Engineer: How does the starting antibody Fv sit on its target, a Pseudomonas protein with a phage tail assembly chaperone-like domain?

The target sequence is: MNDVSIDVFPSLIPSKEGLELLEWSSIRVRRDQLLRETDHTQVQDCPLSDVQRTQAAAYRKLLRDVPQDVGDPFTVVWPEMPAFLQYSK

The starting design is: VH: QVQLVESGGGVVQPGRSLRLSCASSGFTIGNYPMHWVRQPPGKGLEWVAFITYSGTYQYYSDSVKGRFTISRDNSKNTVYLQMNSLRAEDTALYYCARFVYGSIRSIKEAYWGQGTLVTVSS VL: EIVLTQSPSSLSASVQDRVTITCRASQVINSNLAWFQQKPGKAPKLLIYAASNLQSGVPSRFRGSGSGTDFTLTISSLQPEDFATYYCQQALNFPLTFGGGTKVDIK

Folding the sequences together gives this model.
């Protein structure tokens, strides 16, 4: 999605700090969404192999670390979701 | 394996438009910020544009601002470069690139496509 | 904009020669510099990141050094596959910029 017009007064352009805060907010929303989409992998009765459980846990740890490890929100890279969790939707 | 394939290049007259596409395979493009870099024949590399993983923010070189638009469709694993008001100096091989930065702002990992040639001549 | 000035723009060398290429930044960029190799008809290949770190799979004859504004790529013993054009590159600030390139030809 392109950087569309800011819903602030037309004569105001967001500061670099303001754009960074907005991007950090978007990063946290995505991290939380991906964690929610994989919460089911953390319950005991989920029908996953031990390898799949380990992969899901590792992926979720990487997700939790994304906002903490990134000093520049514009160059964020996301971890790859394990294949068994992709395309289930 | 990671692949990037550019398409949409061709020969056009000055003032016309072209849309370049960059299709990815072997990775989820929506996890990465993406770049376009061009190289005029026989000349050096010139960075063109950048887009964040979500597509929310874009940055452009001064030579293309106002004429080129980078965009992405993460559901199609594709990045685009819309090139309007083309000029002779836009003639170049256009690369799509995936750059990953280390803990400092230095590219630590780079994947490039093979490029698509854009020729702007009357 | 950070301008990167490479020198020389071209050089001729023999196999086994020691080759040195310099890159000077128009402002301090600390260690935020990469080196790319490009052979004719091919996309660039990352050799060195963060001024001095060798990318995986790059032969140890390549060495990057420098910090601040002055950087050097050294090839300690030139091999036939090293004849290419070399670019320095910074991503500290937008716009990303490349040096003008140094073409290394066989003598």
């Amino acid at each position: 999605m392109n950087d569309v017009s800011i819903d602030v007064f037309p004569s105001l352009i967001p500061s670099k700090e303001g754009l960074e805060l907005l991007e950090w907010s978007s990063i946290r929303v995505r991290r939380d969404q991906l964690l929610r989409e994989t919460d089911h992998t953390q319950v005991q009765d989920c029908p996953l192999s031990d390898v799949q459980r380990t992969q899901a846990a590792a992926y979720r740890k990487l997700l939790r670390d994304v906002p903490q490890d990134v000093g520049d929100p514009f160059t964020v890279v996301w971890p790859e979701m394990p294949a068994f969790l992709q395309y289930s939707k | 394996q990671v692949q990037l394939v550019e398409s949409g290049g061709g020969v056009v007259q000055p003032g016309r438009s072209l849309r370049l596409s960059c299709a990815s395979s072997g990775f989820t493009i929506g996890n990465y910020p993406m770049h376009w870099v061009r190289q005029p024949p026989g000349k050096g590399l010139e960075w063109v544009a950048f887009i964040t993983y979500s597509g929310t923010y874009q940055y452009y070189s001064d030579s293309v601002k106002g004429r080129f638009t980078i965009s992405r469709d993460n559901s199609k694993n594709t990045v685009y470069l819309q090139m309007n008001s083309l000029r002779a100096e836009d003639t170049a091989l256009y690369y799509c690139a995936r750059f990953v930065y280390g803990s400092i702002r230095s590219i630590k990992e780079a994947y490039w496509g093979q490029g698509t040639l854009v020729t702007v001549s009357s | 904009e950070i301008v990167l000035t490479q020198s020389p723009s071209s050089l001729s060398a023999s196999v086994q020669d020691r080759v040195t290429i310099t890159c000077r930044a128009s402002q301090v960029i600390n260690s935020n510099l990469a080196w790319f190799q490009q052979k004719p008809g091919k996309a660039p290949k990352l050799l060195i990141y963060a001024a001095s770190n060798l990318q995986s799979g790059v032969p140890s004859r390549f060495r990057g050094s420098g910090s601040g504004t002055d950087f050097t790529l050294t090839i300690s013993s030139l091999q036939p596959e090293d004849f290419a054009t070399y670019y320095c590159q910074q991503a500290l600030n937008f716009p990303l910029t490349f040096g003008g390139g140094t073409k290394v030809d066989i003598k």

Analyst: Structures and binding outcomes here are all computed, not measured. Numbering runs sequentially along each chain, without an antibody scheme.

In CDR-H1, heavy-chain T28 hydrogen-bonds to target E80, while heavy-chain N31 bonds to target R30 and E80 and pairs backbones with target W78. Heavy-chain Y32 and P33 rest against target V77 and T75 respectively. In CDR-H2, heavy-chain F50, T52 and Y57 gather around target F74, and heavy-chain Y53 lies against target R30, V76 and W78. In CDR-H3, heavy-chain V100, Y101 and R105 meet target V77, T75 and D72 respectively. Each design is compared with the baseline, the best so far.

Engineer: Does heavy-chain R105G reduce affinity for the target?

Analyst: Yes, predicted affinity falls sharply. The arginine lies against target D72 and forms a salt bridge with it. Glycine offers neither charge nor reach, which probably explains the loss, though the variant has no reliable pose to inspect.

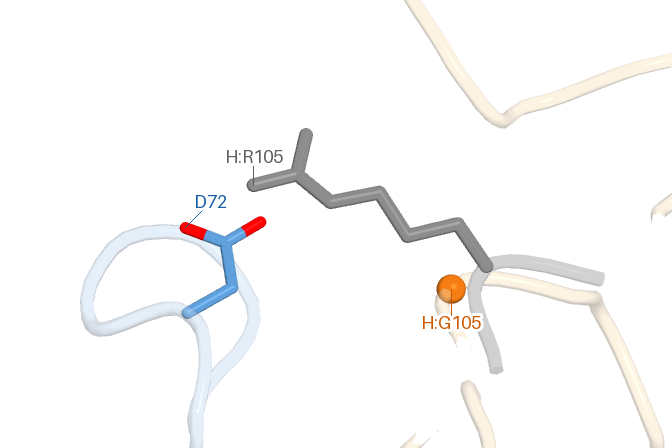
Heavy-chain R105G is overlaid on the baseline pose near target D72, with the old side chain gray, the new residue orange and the target blue. The close-ups each come from a single predicted structure, whose polar contacts are dashed; a bond that most other predictions lack is treated as absent in the text.

Engineer: What does heavy-chain N31V do to complex formation?

Analyst: It is predicted to be strongly disfavoured, and no dependable binding mode emerges. Valine lacks the amide that hydrogen-bonds to target R30 and E80, so it likely leaves a hydrophobic group between charged neighbours.

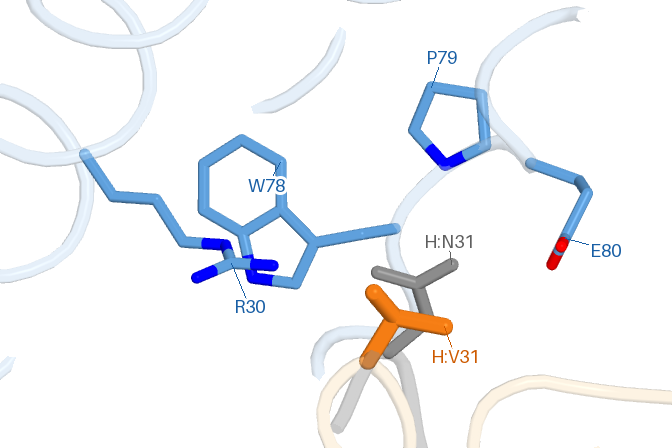
Heavy-chain N31V is overlaid on the baseline pose with target R30, W78, P79 and E80.

Engineer: True or false: with heavy-chain S54W, the antibody no longer binds as well as the baseline.

Analyst: True, it is expected to bind far less well. The serine only grazes target E23. The variant's placement is uncertain, but a bulky indole may simply not fit beside that helix.

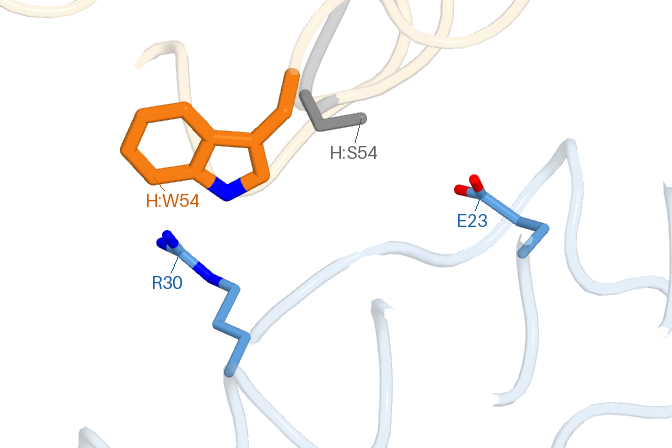
Heavy-chain S54W is overlaid on the baseline pose with target E23 and R30.

Engineer: Do heavy-chain Y53D and Y57H together improve or worsen binding?

Analyst: They greatly worsen predicted binding, leaving no trustworthy pose. Heavy-chain Y53 covers target R30, V76 and W78, while heavy-chain Y57 covers target L19, E23 and F74. Smaller, more polar residues probably give up much of that packing, though the blame cannot be divided between them.

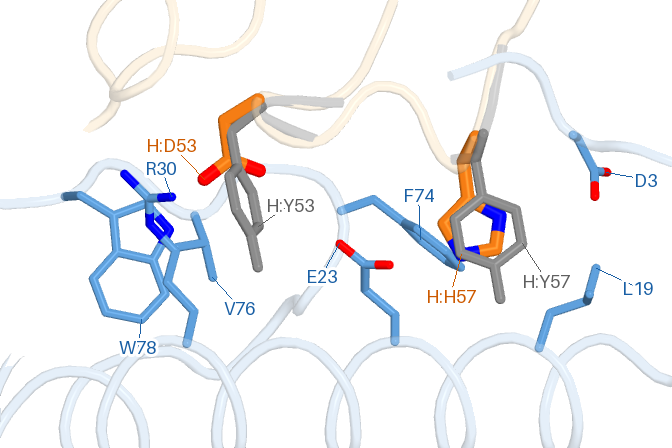
Heavy-chain Y53D and Y57H are overlaid on the baseline pose with target residues including L19, E23, R30, F74, V76 and W78.

Engineer: Up, down or flat: how does heavy-chain Y101I affect binding?

Analyst: Up, in the prediction, so this becomes the baseline. Isoleucine keeps the tyrosine's contact with target T75, and light-chain F94 now settles against that threonine too. A more compact hydrophobic side chain may let both chains close around it.

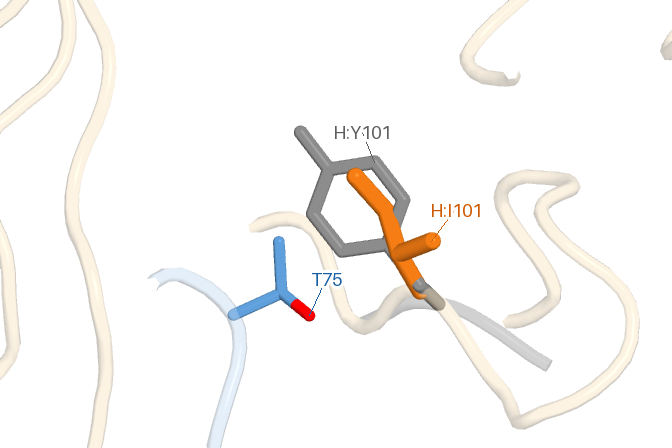
Heavy-chain Y101I is shown with target T75.

Engineer: Does combining heavy-chain N31V and P33V reduce affinity?

Analyst: Yes, modelled affinity drops steeply, with no convincing pose. In this baseline, heavy-chain N31 also bonds to the backbone of target P79, and heavy-chain P33 rests on target T75. N31V is already damaging alone in the starting design, so this says little about P33V.

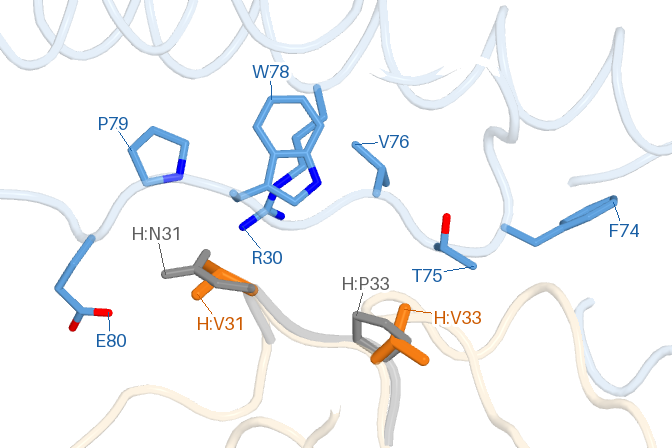
Heavy-chain N31V and P33V are overlaid on the baseline pose with target residues including R30, T75, W78, P79 and E80.

Engineer: Predict the effect of heavy-chain G30E with N31D on complex formation.

Analyst: It is predicted to be strongly disfavoured. Both new acids form salt bridges with target R30, and heavy-chain D31 keeps the backbone pairing and packing with target W78. However, the pose shifts, the asparagine's bonds to target P79 and E80 disappear, and heavy-chain T28 also lets go of target E80. Negative charge may suit the arginine while repelling the nearby glutamate, so new salt bridges need not mean a better interface.

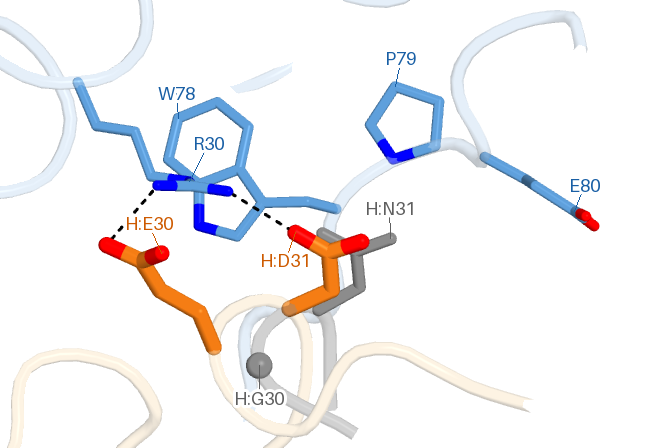
Heavy-chain G30E and N31D are shown with target R30, W78, P79 and E80.

Engineer: True or false: heavy-chain Q58E binds less well than the baseline.

Analyst: False; it is predicted to bind about as well. Neither glutamine nor glutamate makes lasting contact with the target here, which likely explains why the charge matters little. The mutation is not kept.

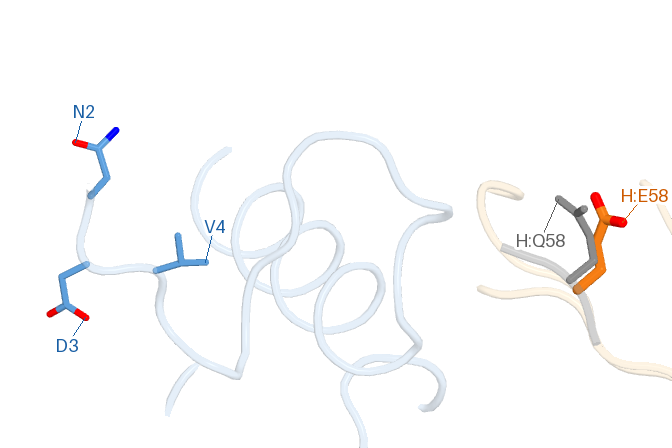
Heavy-chain Q58E is shown with target N2, D3 and V4.

Engineer: Can you tell me whether heavy-chain G30N improves or worsens binding?

Analyst: Neither; the prediction looks neutral. Glycine only brushes target R30 and W78, whereas the asparagine's backbone hydrogen-bonds to that arginine. Heavy-chain Y32 and S54 gain bonds to target E80 and E23 respectively, and heavy-chain P33 reaches target V76, but heavy-chain T28 loses its bond to target E80. These changes bring no clear net benefit, and the baseline stays.

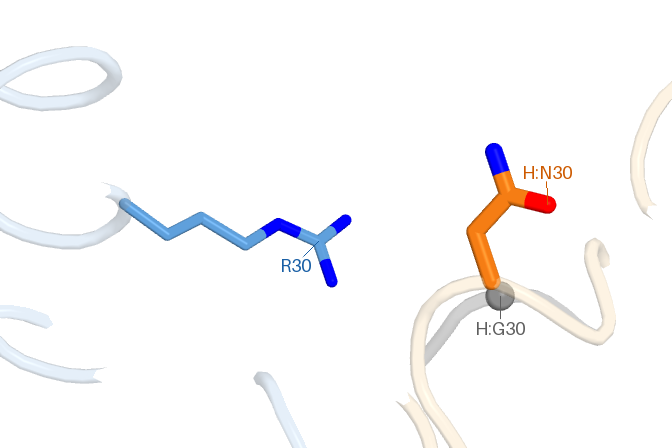
Heavy-chain G30N is shown with target R30.

Engineer: Up, down or flat for heavy-chain T56I with Y57D?

Analyst: Far down in computed binding, without a reliable pose. Heavy-chain T56 hardly reaches target E23, while heavy-chain Y57 lies against target L19 and F74. Aspartate would strip that aromatic cover and put an acid near target E23. That is a plausible cause, but neither mutation is isolated.

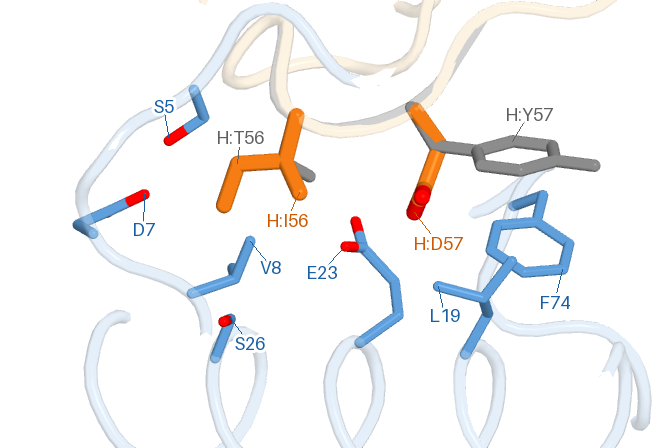
Heavy-chain T56I and Y57D are overlaid on the baseline pose with target residues including L19, E23, S26 and F74.

Engineer: Does heavy-chain Y32Q reduce affinity?

Analyst: Yes, predicted affinity decreases greatly, and the docking becomes uncertain. The tyrosine ring leans on target V77. A flexible, polar glutamine is probably a poor substitute against that hydrophobic side chain.

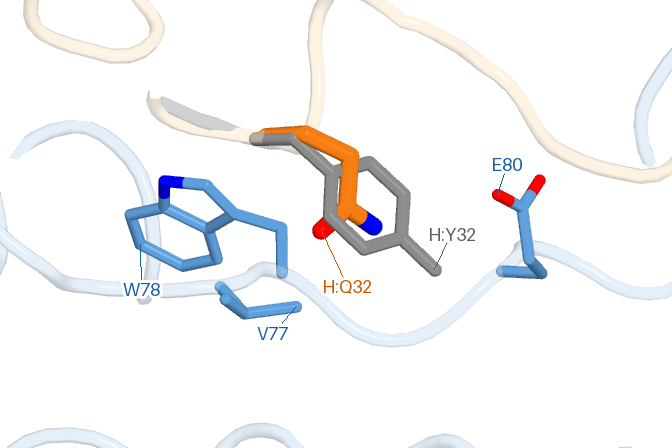
Heavy-chain Y32Q is shown with target V77, W78 and E80.

Engineer: What is the outlook for complex formation with heavy-chain S103D?

Analyst: It is predicted to be essentially unaffected, so serine stays. Serine skims target D69, while aspartate rests against target V70, and heavy-chain Y53 loses its contact with target V76. The gain and loss may offset each other.

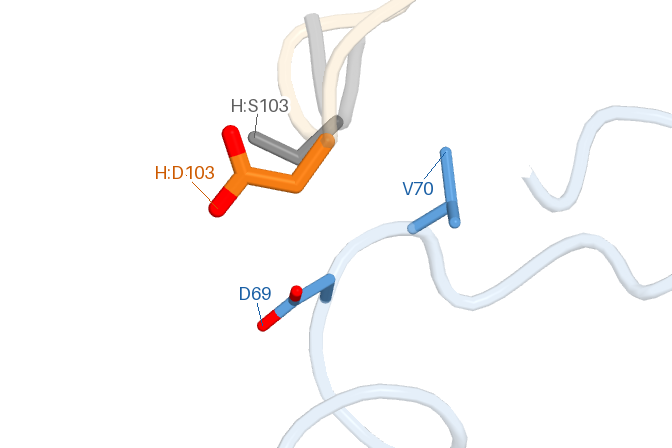
Heavy-chain S103D is shown with target D69 and V70.

Engineer: True or false: heavy-chain T56N binds less well than the baseline.

Analyst: False; it is predicted to bind better, and joins heavy-chain Y101I in the baseline. Like threonine, asparagine only lightly touches target E23, though it also brushes target S26. The firmer gains lie elsewhere: heavy-chain S54 hydrogen-bonds to target E23, and heavy-chain P33 meets target V76. Asparagine suits tight turns, so it may help by letting the loop sit differently.

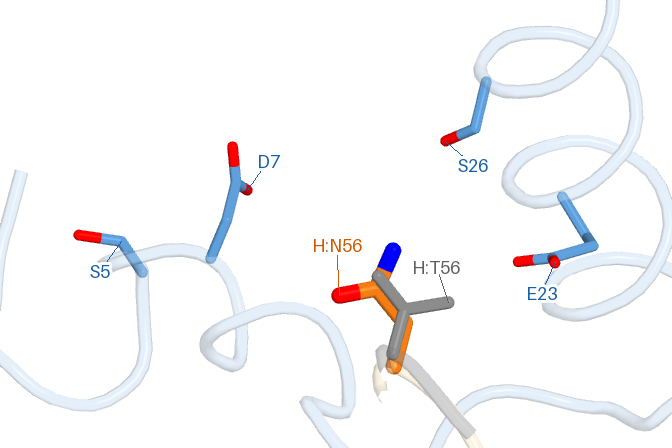
Heavy-chain T56N is shown with target S5, D7, E23 and S26.

Engineer: Do heavy-chain S54R and N56Y together improve or worsen binding?

Analyst: They worsen modelled binding by a wide margin. Arginine loses the serine's bond to target E23 and forms no salt bridge in return, merely grazing target E23 and S26. The tyrosine finds no steady partner. Heavy-chain Y53 loses its packing and hydrogen bond with target I27, and heavy-chain P33 leaves target V76. A new backbone bond between heavy-chain S103 and target D69 does not compensate. Extra bulk may unseat CDR-H2, consistent with heavy-chain S54W, although either mutation could be responsible.

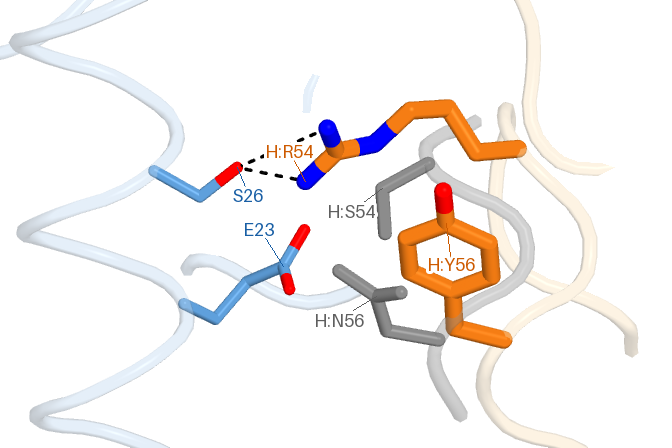
Heavy-chain S54R and N56Y are shown with target E23 and S26.

Engineer: Up, down or flat for heavy-chain S103K?

Analyst: Flat, by prediction, and the baseline is unchanged. Lysine trades the serine's faint touch on target D69 for packing against target V70, much as aspartate does. Opposite charges faring alike suggests that charge matters little here.

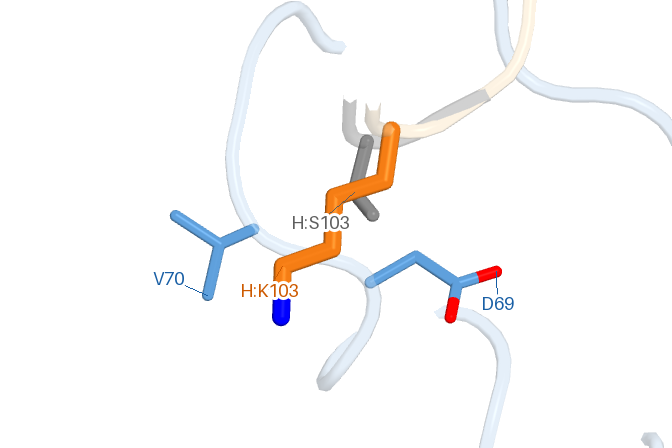
Heavy-chain S103K is shown with target D69 and V70.

Engineer: Does pairing heavy-chain T52N with S103K reduce affinity?

Analyst: No, predicted affinity increases, and both are kept. Where threonine presses against target F74, asparagine only brushes target E23 and F74. Heavy-chain K103 and G102 now make backbone-to-backbone bonds with target D69 and G71 respectively. Heavy-chain F50 gains target T75, and heavy-chain P33 trades target V76 for V77. Hydrogen bonds from heavy-chain N31 to target R30 and from heavy-chain Y53 to target I27 are lost.

Since S103K alone looks neutral, T52N appears to matter, by itself or with the lysine. Its own contacts do not explain the gain; a subtle reseating of the loops might.

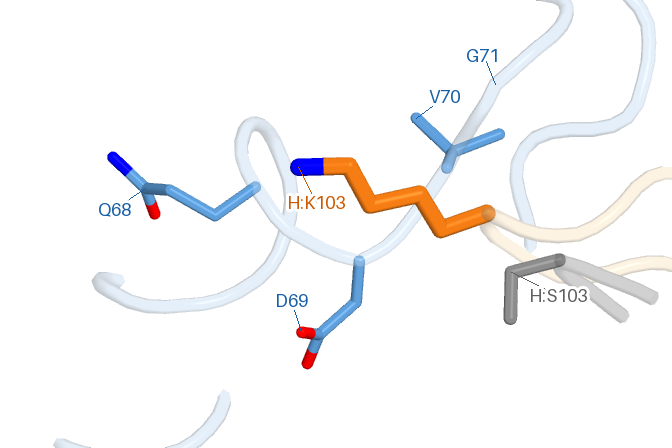
Heavy-chain S103K is shown with target Q68, D69, V70 and G71.

Engineer: Which design is best overall?

Analyst: The one carrying heavy-chain T52N, T56N, Y101I and S103K. It is predicted to bind far better than the start, with a confidently modelled interface.

Its sequence is: VH: QVQLVESGGGVVQPGRSLRLSCASSGFTIGNYPMHWVRQPPGKGLEWVAFINYSGNYQYYSDSVKGRFTISRDNSKNTVYLQMNSLRAEDTALYYCARFVIGKIRSIKEAYWGQGTLVTVSS VL: EIVLTQSPSSLSASVQDRVTITCRASQVINSNLAWFQQKPGKAPKLLIYAASNLQSGVPSRFRGSGSGTDFTLTISSLQPEDFATYYCQQALNFPLTFGGGTKVDIK

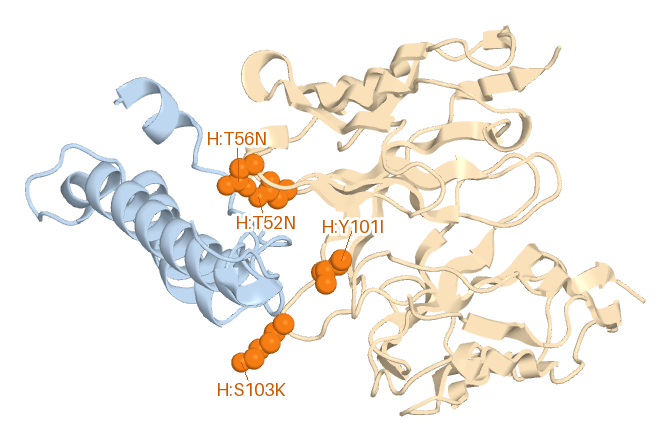
The whole final complex is shown with the target pale blue, the antibody pale orange and the side chains that differ from the start as orange spheres.

Engineer: What does this target want from a binder?

Analyst: The predictions favour hydrophobic and aromatic cover over the target stretch from F74 to W78. Heavy-chain Y32, P33, F50, Y53, Y57, V100 and I101 supply it, along with light-chain F94. Compact isoleucine is preferred to tyrosine at heavy-chain 101.

They also favour polar anchors at each end. Heavy-chain T28 and N31 offer neutral hydrogen-bonding groups to target E80. At the other end, heavy-chain R105 reaches target G71 and D72, while the CDR-H3 backbone pairs with target D69 and G71. Near target E23, small polar residues are preferred: serine at heavy-chain 54, asparagine at 56 and, at least alongside K103, asparagine at 52. Heavy-chain 58 tolerates an acid, and 103 either charge.

The predictions argue against removing heavy-chain R105, putting valine at heavy-chain 31, replacing the ring at 32 with glutamine, or crowding 54. On the evidence of paired mutations only, they also discourage acids at heavy-chain 30 and 31 together, and giving up the tyrosines at heavy-chain 53 and 57.